Target, a cyclophilin TM1367-like domain-containing protein: MRIRILWPAGQAVATLWSTPTSAALWEALPIAASASTWGEEVYFGTPVSVPREDDARQVVEPGTVAFWTDGDSLALPYGPTPISYGNEYRPASACNVLGELDGDPQVLRTVRNGDPIRVERA

Starting binder, a 68-residue minibinder: SREYQVRQIKRAQQENEEKAHRAIREAAEEASEKGSSREAAEARLEKIRQTSRRRKRLLKAQLREVLQ

Here is the predicted structure of the unmutated complex.
Amino acid sequence: MRIRILWPAGQAVATLWSTPTSAALWEALPIAASASTWGEEVYFGTPVSVPREDDARQVVEPGTVAFWTDGDSLALPYGPTPISYGNEYRPASACNVLGELDGDPQVLRTVRNGDPIRVERA
Amino acid sequence: SREYQVRQIKRAQQENEEKAHRAIREAAEEASEKGSSREAAEARLEKIRQTSRRRKRLLKAQLREVLQ
């Protein structure tokens, strides 16, 4: 499964793995939302509500496509957040891991807080 | 109208998520300034997460009621 993420300054493509969360997200696409930033992370709400999976993690690598179950949100890290230790990515709470960006996650630094953001099937 | 109420509830959900992020950042900064143990800092963050989860449940219940 591949998705396209679009905002005014750019776009990214991600490859999703087969998980219960990625399947639910796929069925809910397309999604339109307003982006938020938190350190070097972009997040935005979705209509998807799923439980935390057994392999949920709080620390992931930049470029991970994560689902923040506490906020029913996609989380797209490209570097440290305000609660990171060192250079790790640390979301606000544990996330289901869905896949990863196909390219350089640093493109996400062009997302502004409040930007319209869209997610589609690629 | 139903659409107006849905938009207002969704705005409240987004605000709850933003508030949680702000509170977590502020608590982590305070813990660092005070030299709190990692265990004590994490316990404080978890209380913030629980508060946010409770509000999320209330907002989702309100949304279900509006959509009936």
């Amino acid at each position: 499964m591949r998705i396209r993420i679009l905002w005014p300054a750019g776009q990214a493509v991600a490859t999703l793995w087969s998980t219960p969360t990625s399947a639910a997200l796929w069925e809910a696409l397309p999604i339109a939302a307003s982006a938020s930033t938190w350190g070097e992370e972009v997040y935005f709400g979705t209509p998807v509500s799923v439980p935390r999976e057994d392999d949920a993690r709080q620390v992931v690598e930049p470029g991970t496509v994560a689902f923040w179950t506490d906020g029913d949100s996609l989380a797209l890290p490209y570097g440290p957040t305000p609660i990171s230790y060192g250079n790790e990515y640390r979301p606000a709470s544990a996330c289901n891991v869905l896949g990863e960006l196909d390219g350089d996650p640093q493109v996400l630094r062009t997302v502004r807080n409040g930007d319209p953001i869209r997610v589609e099937r690629a | 109208s139903r659409e107006y109420q849905v938009r207002q509830i969704k705005r409240a959900q987004q605000e709850n998520e933003e508030k949680a992020h702000r509170a977590i950042r502020e608590a982590a900064e305070e813990a660092s300034e005070k030299g709190s143990s990692r265990e004590a800092a994490e316990a404080r963050l978890e209380k913030i997460r629980q508060t946010s989860r409770r509000r999320k449940r209330l907002l989702k219940a309100q949304l279900r009621e509006v959509l009936q």

The target site combines an aromatic patch on strands (Trp38, Tyr43, Trp68), an acidic stretch (Asp70, Asp72) and loop residues including Pro82, Ile83, Tyr85 and Ala92. The binder's first helix lies across the aromatic patch, and its second runs from Tyr85 to the acidic stretch. All structures and outcomes here come from computer prediction, with nothing measured in a lab.

## Candidate 1: S32R

Problem: What does S32R, in the first helix, do to the starting binder?

Solution: The swap is computed to be favorable. Binder Ser32 has no lasting contact with the target, whereas Arg32 hydrogen-bonds to the backbone of target Pro82. The longer side chain probably spans a gap that serine cannot. This candidate becomes the working design, the base for further swaps.

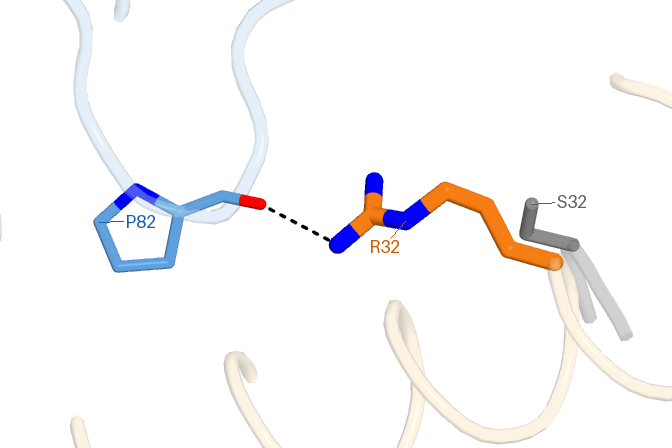
S32R is shown beside target Pro82, with the old side chain gray, the new one orange and the target blue. The close-ups each come from a single predicted structure, whose polar contacts are dashed; a bond that most other predictions lack is treated as absent in the text.

## Candidate 2: E17I

Problem: How does the working design respond to E17I in the first helix?

Solution: E17I is computed to be favorable and is kept. Binder Glu17 rests against target Trp68 and Gly71 and hydrogen-bonds to Ser73. Ile17 gives up that bond but adds packing against target Tyr43, suggesting that a nonpolar side chain suits this aromatic surface better than a charged one.

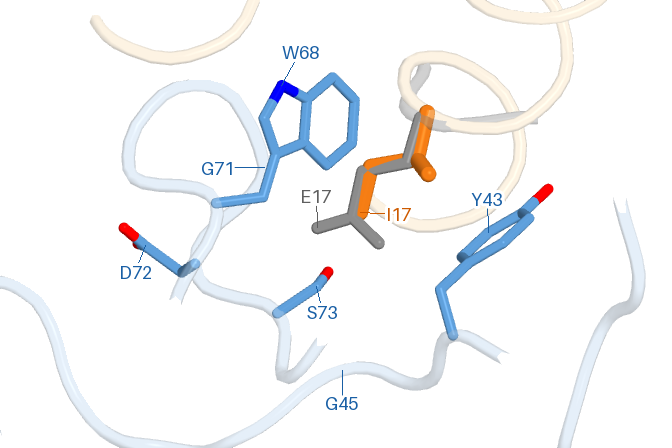
E17I is shown with target Tyr43, Trp68, Gly71 and Ser73.

## Candidate 3: H21E

Problem: What follows from H21E in the first helix?

Solution: It is computed to be strongly unfavorable, so His21 stays. The histidine lies against target Trp38, Tyr43, Trp68 and Ala92, with a backbone hydrogen bond to Trp38. Glu21 hydrogen-bonds to Tyr43 but loses Trp38 and Ala92. A negative charge is probably costly among these rings and near target Glu41.

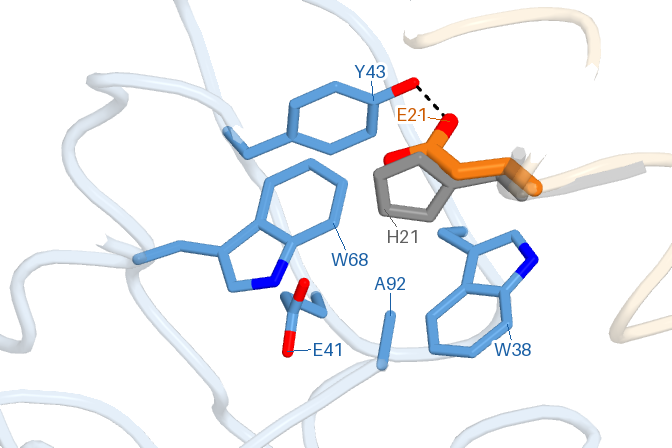
H21E is shown among target Trp38, Glu41, Tyr43, Trp68 and Ala92.

## Candidate 4: A41L

Problem: How does A41L, in the second helix, fare?

Solution: This swap is computed to be favorable and joins the working design. Binder Ala41 and Leu41 both only graze target Tyr85, so direct contacts do not explain the gain. Elsewhere, binder Arg49 no longer sits close to the like-charged target Arg90, which may help.

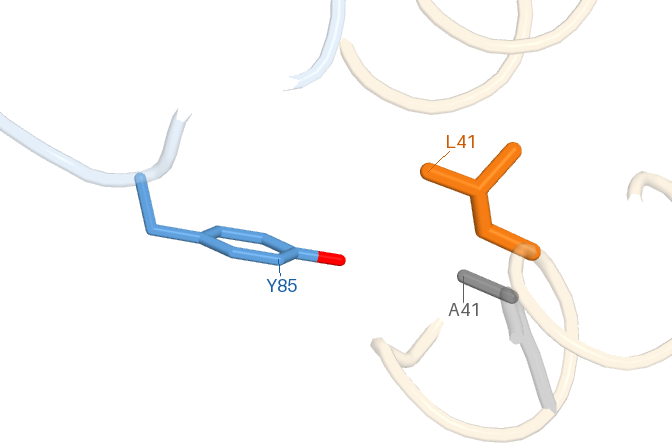
A41L is shown beside target Tyr85.

## Candidate 5: H21R

Problem: What is the effect of H21R?

Solution: The effect is computed to be about neutral, and His21 is retained. Arg21 preserves histidine's packing and its backbone hydrogen bond to target Trp38, and adds a salt bridge to target Glu41. That gain may be offset as binder Ile17 loses target Tyr43 and binder Glu18 loses a hydrogen bond to target Ser36.

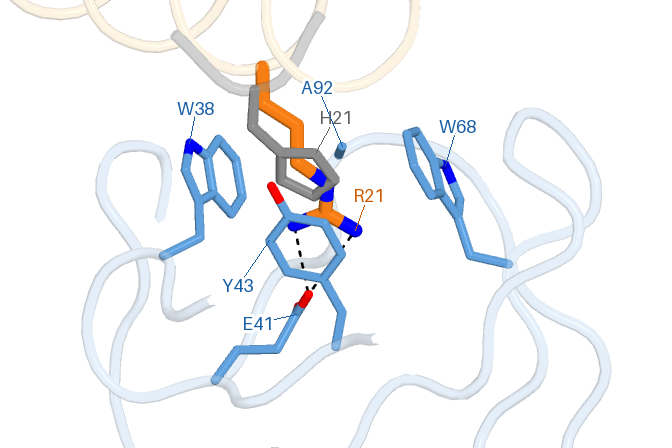
H21R is shown with target Trp38, Glu41, Tyr43, Trp68 and Ala92.

## Candidate 6: R38K

Problem: Where does R38K, in the second helix, leave the design?

Solution: The candidate is computed to be roughly level with the working design, which keeps Arg38. Either side chain leans on target Tyr85, so the two long, basic residues seem interchangeable here. Binder Leu45 loses its packing against target Ile83 at no evident net cost.

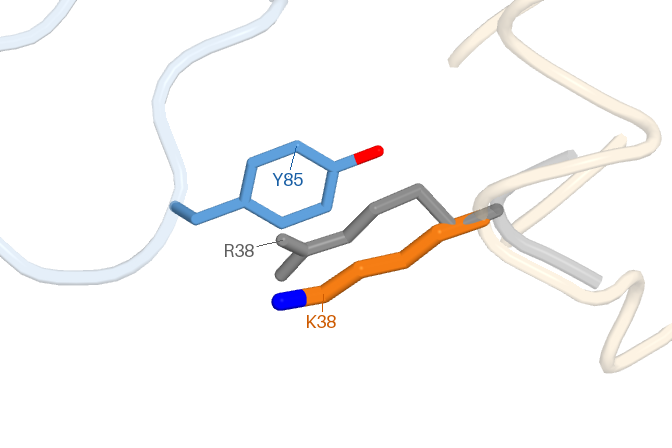
R38K is shown next to target Tyr85.

## Candidate 7: R49S

Problem: What happens with R49S in the second helix?

Solution: R49S is computed to be strongly unfavorable and is dropped. Binder Arg49 hydrogen-bonds to the backbone of target Ala92 and lies against Ser93. Ser49 instead bonds to Ser93 and touches target Asp70. The binder shifts, taking its Ile17 away from target Tyr43, Trp68 and Gly71. Arginine's reach may therefore help hold both helices in position.

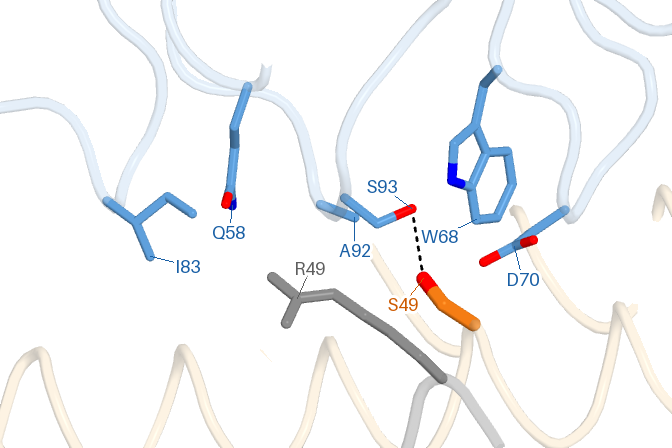
R49S is shown with target Asp70, Ala92, Ser93 and their neighbors.

## Candidate 8: I17M

Problem: How does I17M compare with the working design?

Solution: Methionine is computed to be unfavorable, so Ile17 remains. Met17 still meets target Trp68 and Gly71 but trades Tyr43 for Gly45. Neither glutamate nor methionine packs against Tyr43 from this position, which suggests that isoleucine's branched shape matters along with its nonpolar character.

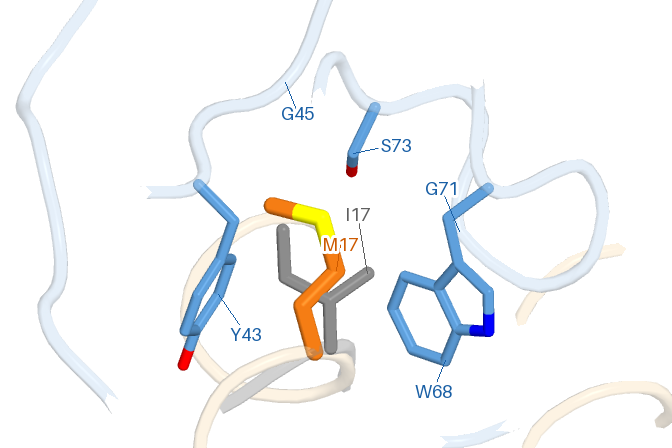
I17M is shown with target Tyr43, Gly45, Trp68 and Gly71.

## Candidate 9: H21F+L45V

Problem: What comes of H21F+L45V, one swap in each helix?

Solution: The pair is computed to be strongly unfavorable, and neither swap is kept. Binder Phe21 makes the same contacts as histidine. Binder Leu45 packs against target Ile83, while the shorter Val45 only skims Ile83 and Ala92. Binder Ile17 and Ile24 also lose target Tyr43 and Ile83, respectively. Looser packing may be responsible, but the cost cannot be assigned to either swap.

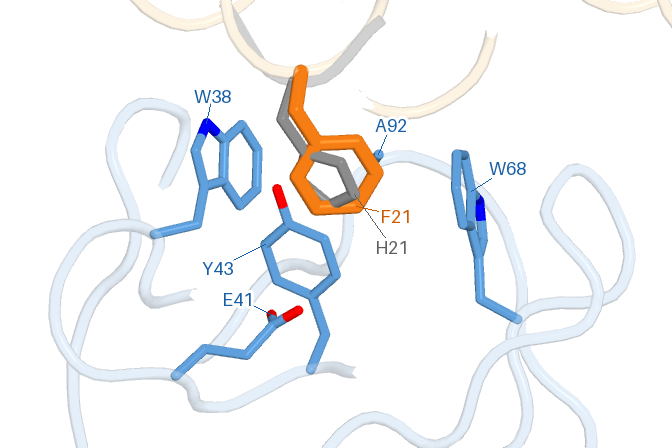
H21F is shown among target Trp38, Glu41, Tyr43, Trp68 and Ala92.

## Candidate 10: L45P+K60Q

Problem: How does L45P+K60Q, both in the second helix, turn out?

Solution: Together the swaps are computed to be unfavorable and are set aside. Binder Leu45's packing against target Ile83 and Lys60's salt bridge to target Asp72 both vanish, and neither new residue finds a stable partner. The binder moves, bringing its Gln14 to target Ser34, Ala35 and Ser36. Proline may distort the helix, though its effect cannot be separated from the lost charge.

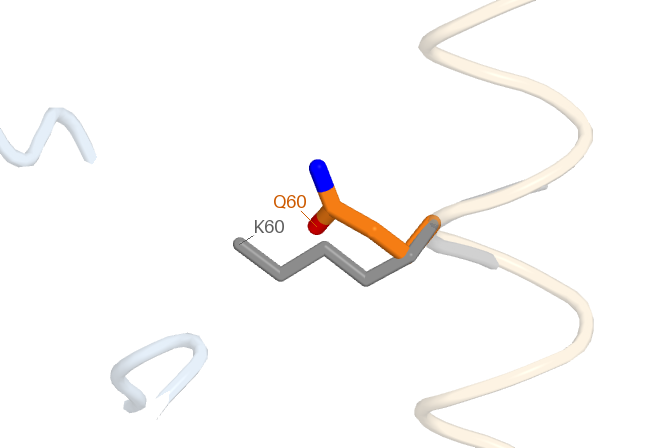
K60Q is shown with the old binder laid onto the new pose and no target residue near enough to draw.

## Candidate 11: E42R

Problem: What does E42R do in the second helix?

Solution: The charge reversal is computed to be strongly unfavorable, and Glu42 stays. The glutamate only brushes target Tyr85 and Arg90, yet with Arg42 the binder cannot be placed reliably on the target. Repulsion from Arg90 is plausible, but there are no dependable new contacts to confirm it.

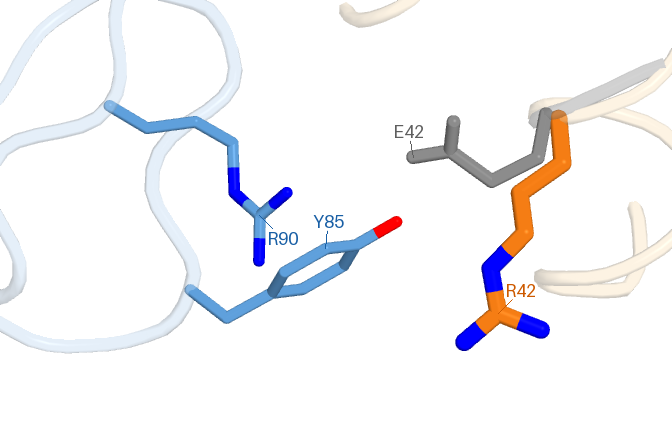
E42R is shown near target Tyr85 and Arg90, with the variant laid onto the earlier design's pose.

## Candidate 12: R53H

Problem: What is the result of R53H in the second helix?

Solution: The result is computed to be strongly unfavorable, leaving Arg53 in place. Arginine lies against target Asp70 and forms a salt bridge with it, while His53 hardly reaches it. Being shorter and mostly uncharged, histidine is probably a poor partner for this acid.

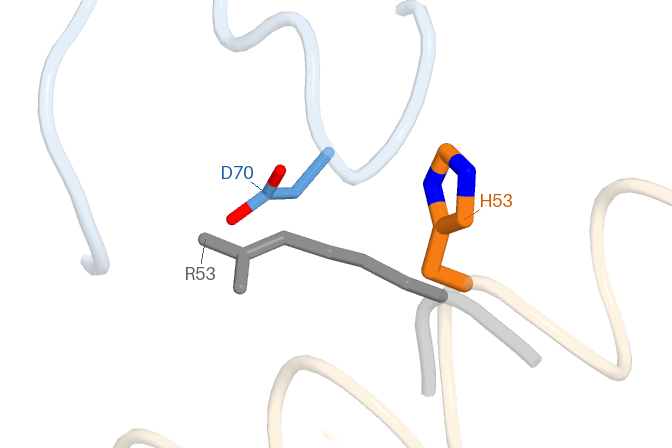
R53H is shown beside target Asp70.

## Candidate 13: L41V

Problem: How does the design fare with L41V?

Solution: Valine is computed to be unfavorable, so Leu41 is retained. Both residues make only glancing contact with target Tyr85, leaving the cause unclear, although binder Arg38 now comes near the like-charged target Arg90. Leucine outranks both alanine and valine here, so its greater length may count.

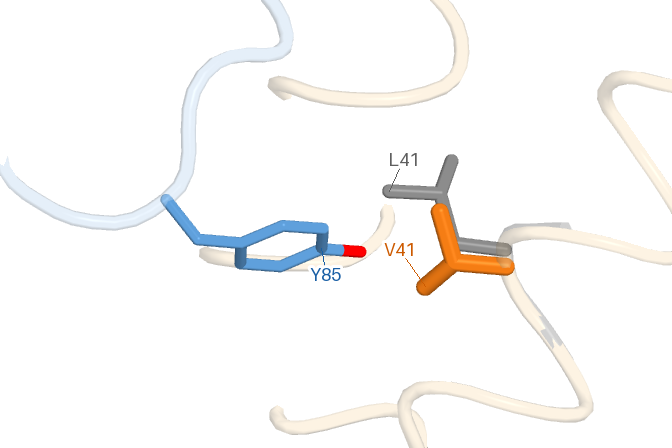
L41V is shown next to target Tyr85.

## Candidate 14: I24L+R49A

Problem: What follows from I24L+R49A, one swap in each helix?

Solution: This combination is computed to be strongly unfavorable and is discarded. Binder position 24 keeps target Trp38 but moves from Ile83 and Ala92 to Tyr43 and Trp68. Binder Ala49 touches target Asp70 and lacks arginine's bond to Ala92. The binder shifts and its Ile17 loses its packing, much as with R49S. That resemblance points to the missing arginine without isolating it.

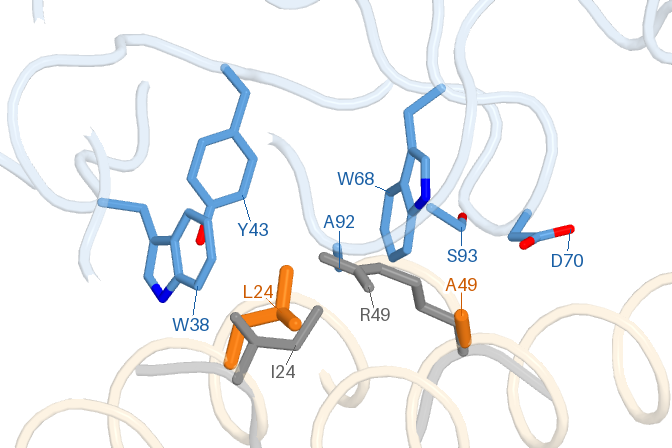
I24L+R49A is shown with target Trp38, Tyr43, Trp68, Asp70, Ala92 and Ser93, the old binder laid onto the new pose.

## Candidate 15: I24Y+R38V

Problem: Where does I24Y+R38V leave the design?

Solution: The candidate is computed to be strongly unfavorable, and the working design stands. Binder Ile24 nestles against target Trp38, Ile83 and Ala92, whereas Tyr24 meets Trp68 and hydrogen-bonds to Asp70. Binder Val38 loses arginine's contact with target Tyr85. Tyrosine may be too bulky for the original niche, but either swap could contribute.

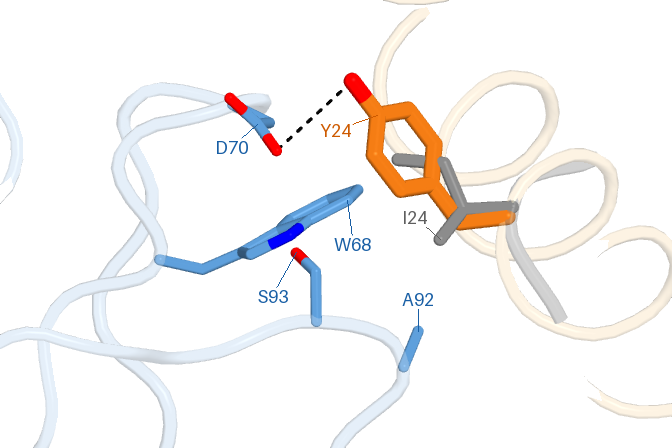
I24Y is shown with target Trp68, Asp70, Ala92 and Ser93, the old binder laid onto the new pose.

## Candidate 16: I24L+R25A

Problem: What comes of I24L+R25A, both in the first helix?

Solution: The pair is computed to be favorable, and both swaps enter the working design. Binder Leu24 keeps target Trp38 and Ala92 but releases Ile83, while Ala25 touches target Pro82 as arginine did. Binder Ala28 now meets Ile83, and target Tyr85 gains packing from binder Leu41 and a hydrogen bond from Glu42. The helices may settle closer to this loop, though neither swap can be credited alone.

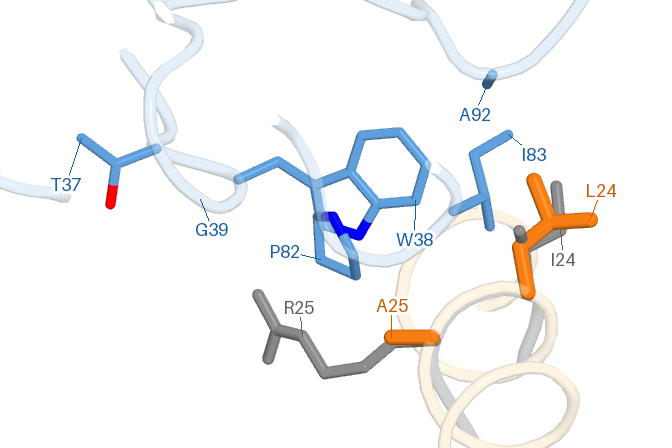
I24L+R25A is shown with target Trp38, Pro82, Ile83 and Ala92.

## Candidate 17: H21M

Problem: How does the working design respond to H21M?

Solution: The swap is computed to be about neutral and is not adopted. Met21 reproduces histidine's contacts with target Trp38, Tyr43, Trp68 and Ala92. Binder Lys56 gains a hydrogen bond to the backbone of target Asp70, perhaps balancing contacts that binder Ile17 and Glu18 lose around target Tyr43 and Ser36.

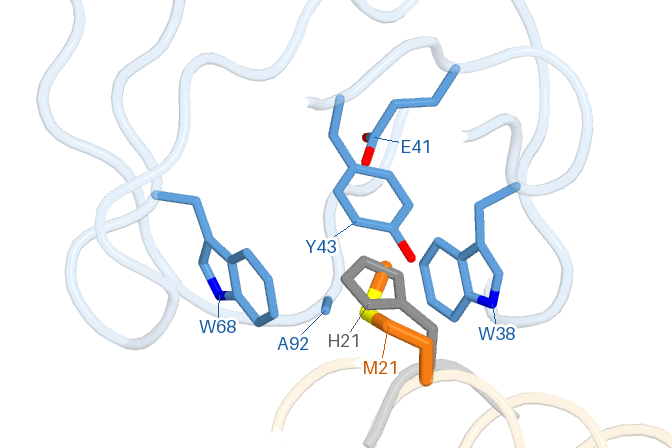
H21M is shown among target Trp38, Glu41, Tyr43, Trp68 and Ala92.

## What the predictions favor

The best design carries E17I+I24L+R25A+S32R+A41L. It is computed to be far more favorable than the start, with a confidently predicted interface.

Final binder: SREYQVRQIKRAQQENIEKAHRALAEAAEEAREKGSSREALEARLEKIRQTSRRRKRLLKAQLREVLQ

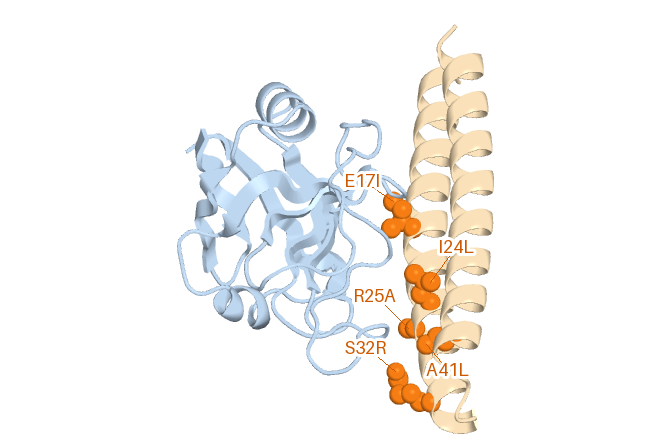
The final complex is shown with the target pale blue, the binder pale orange and the side chains that differ from the start as orange spheres.

On the binder's first helix, the predictions favor isoleucine at 17 against the target's aromatic patch, and histidine, arginine or methionine at 21 to span target Trp38, Tyr43, Trp68 and Ala92. They also favor leucine at 24 paired with alanine at 25, and arginine at 32 to reach the backbone of target Pro82.

On the second helix, they favor arginine or lysine at 38, leucine at 41 and glutamate at 42 around target Tyr85. Binder Arg49 appears to anchor the pose at target Ala92, while the basic Arg53, Lys56 and Lys60 complement target Asp70 and Asp72.

The predictions argue against glutamate at binder position 21, arginine at 42, and short replacements for Arg49 or Arg53, and less strongly against methionine at 17 or valine at 41. H21F+L45V, L45P+K60Q and I24Y+R38V are disfavored as pairs, with each swap's share unresolved.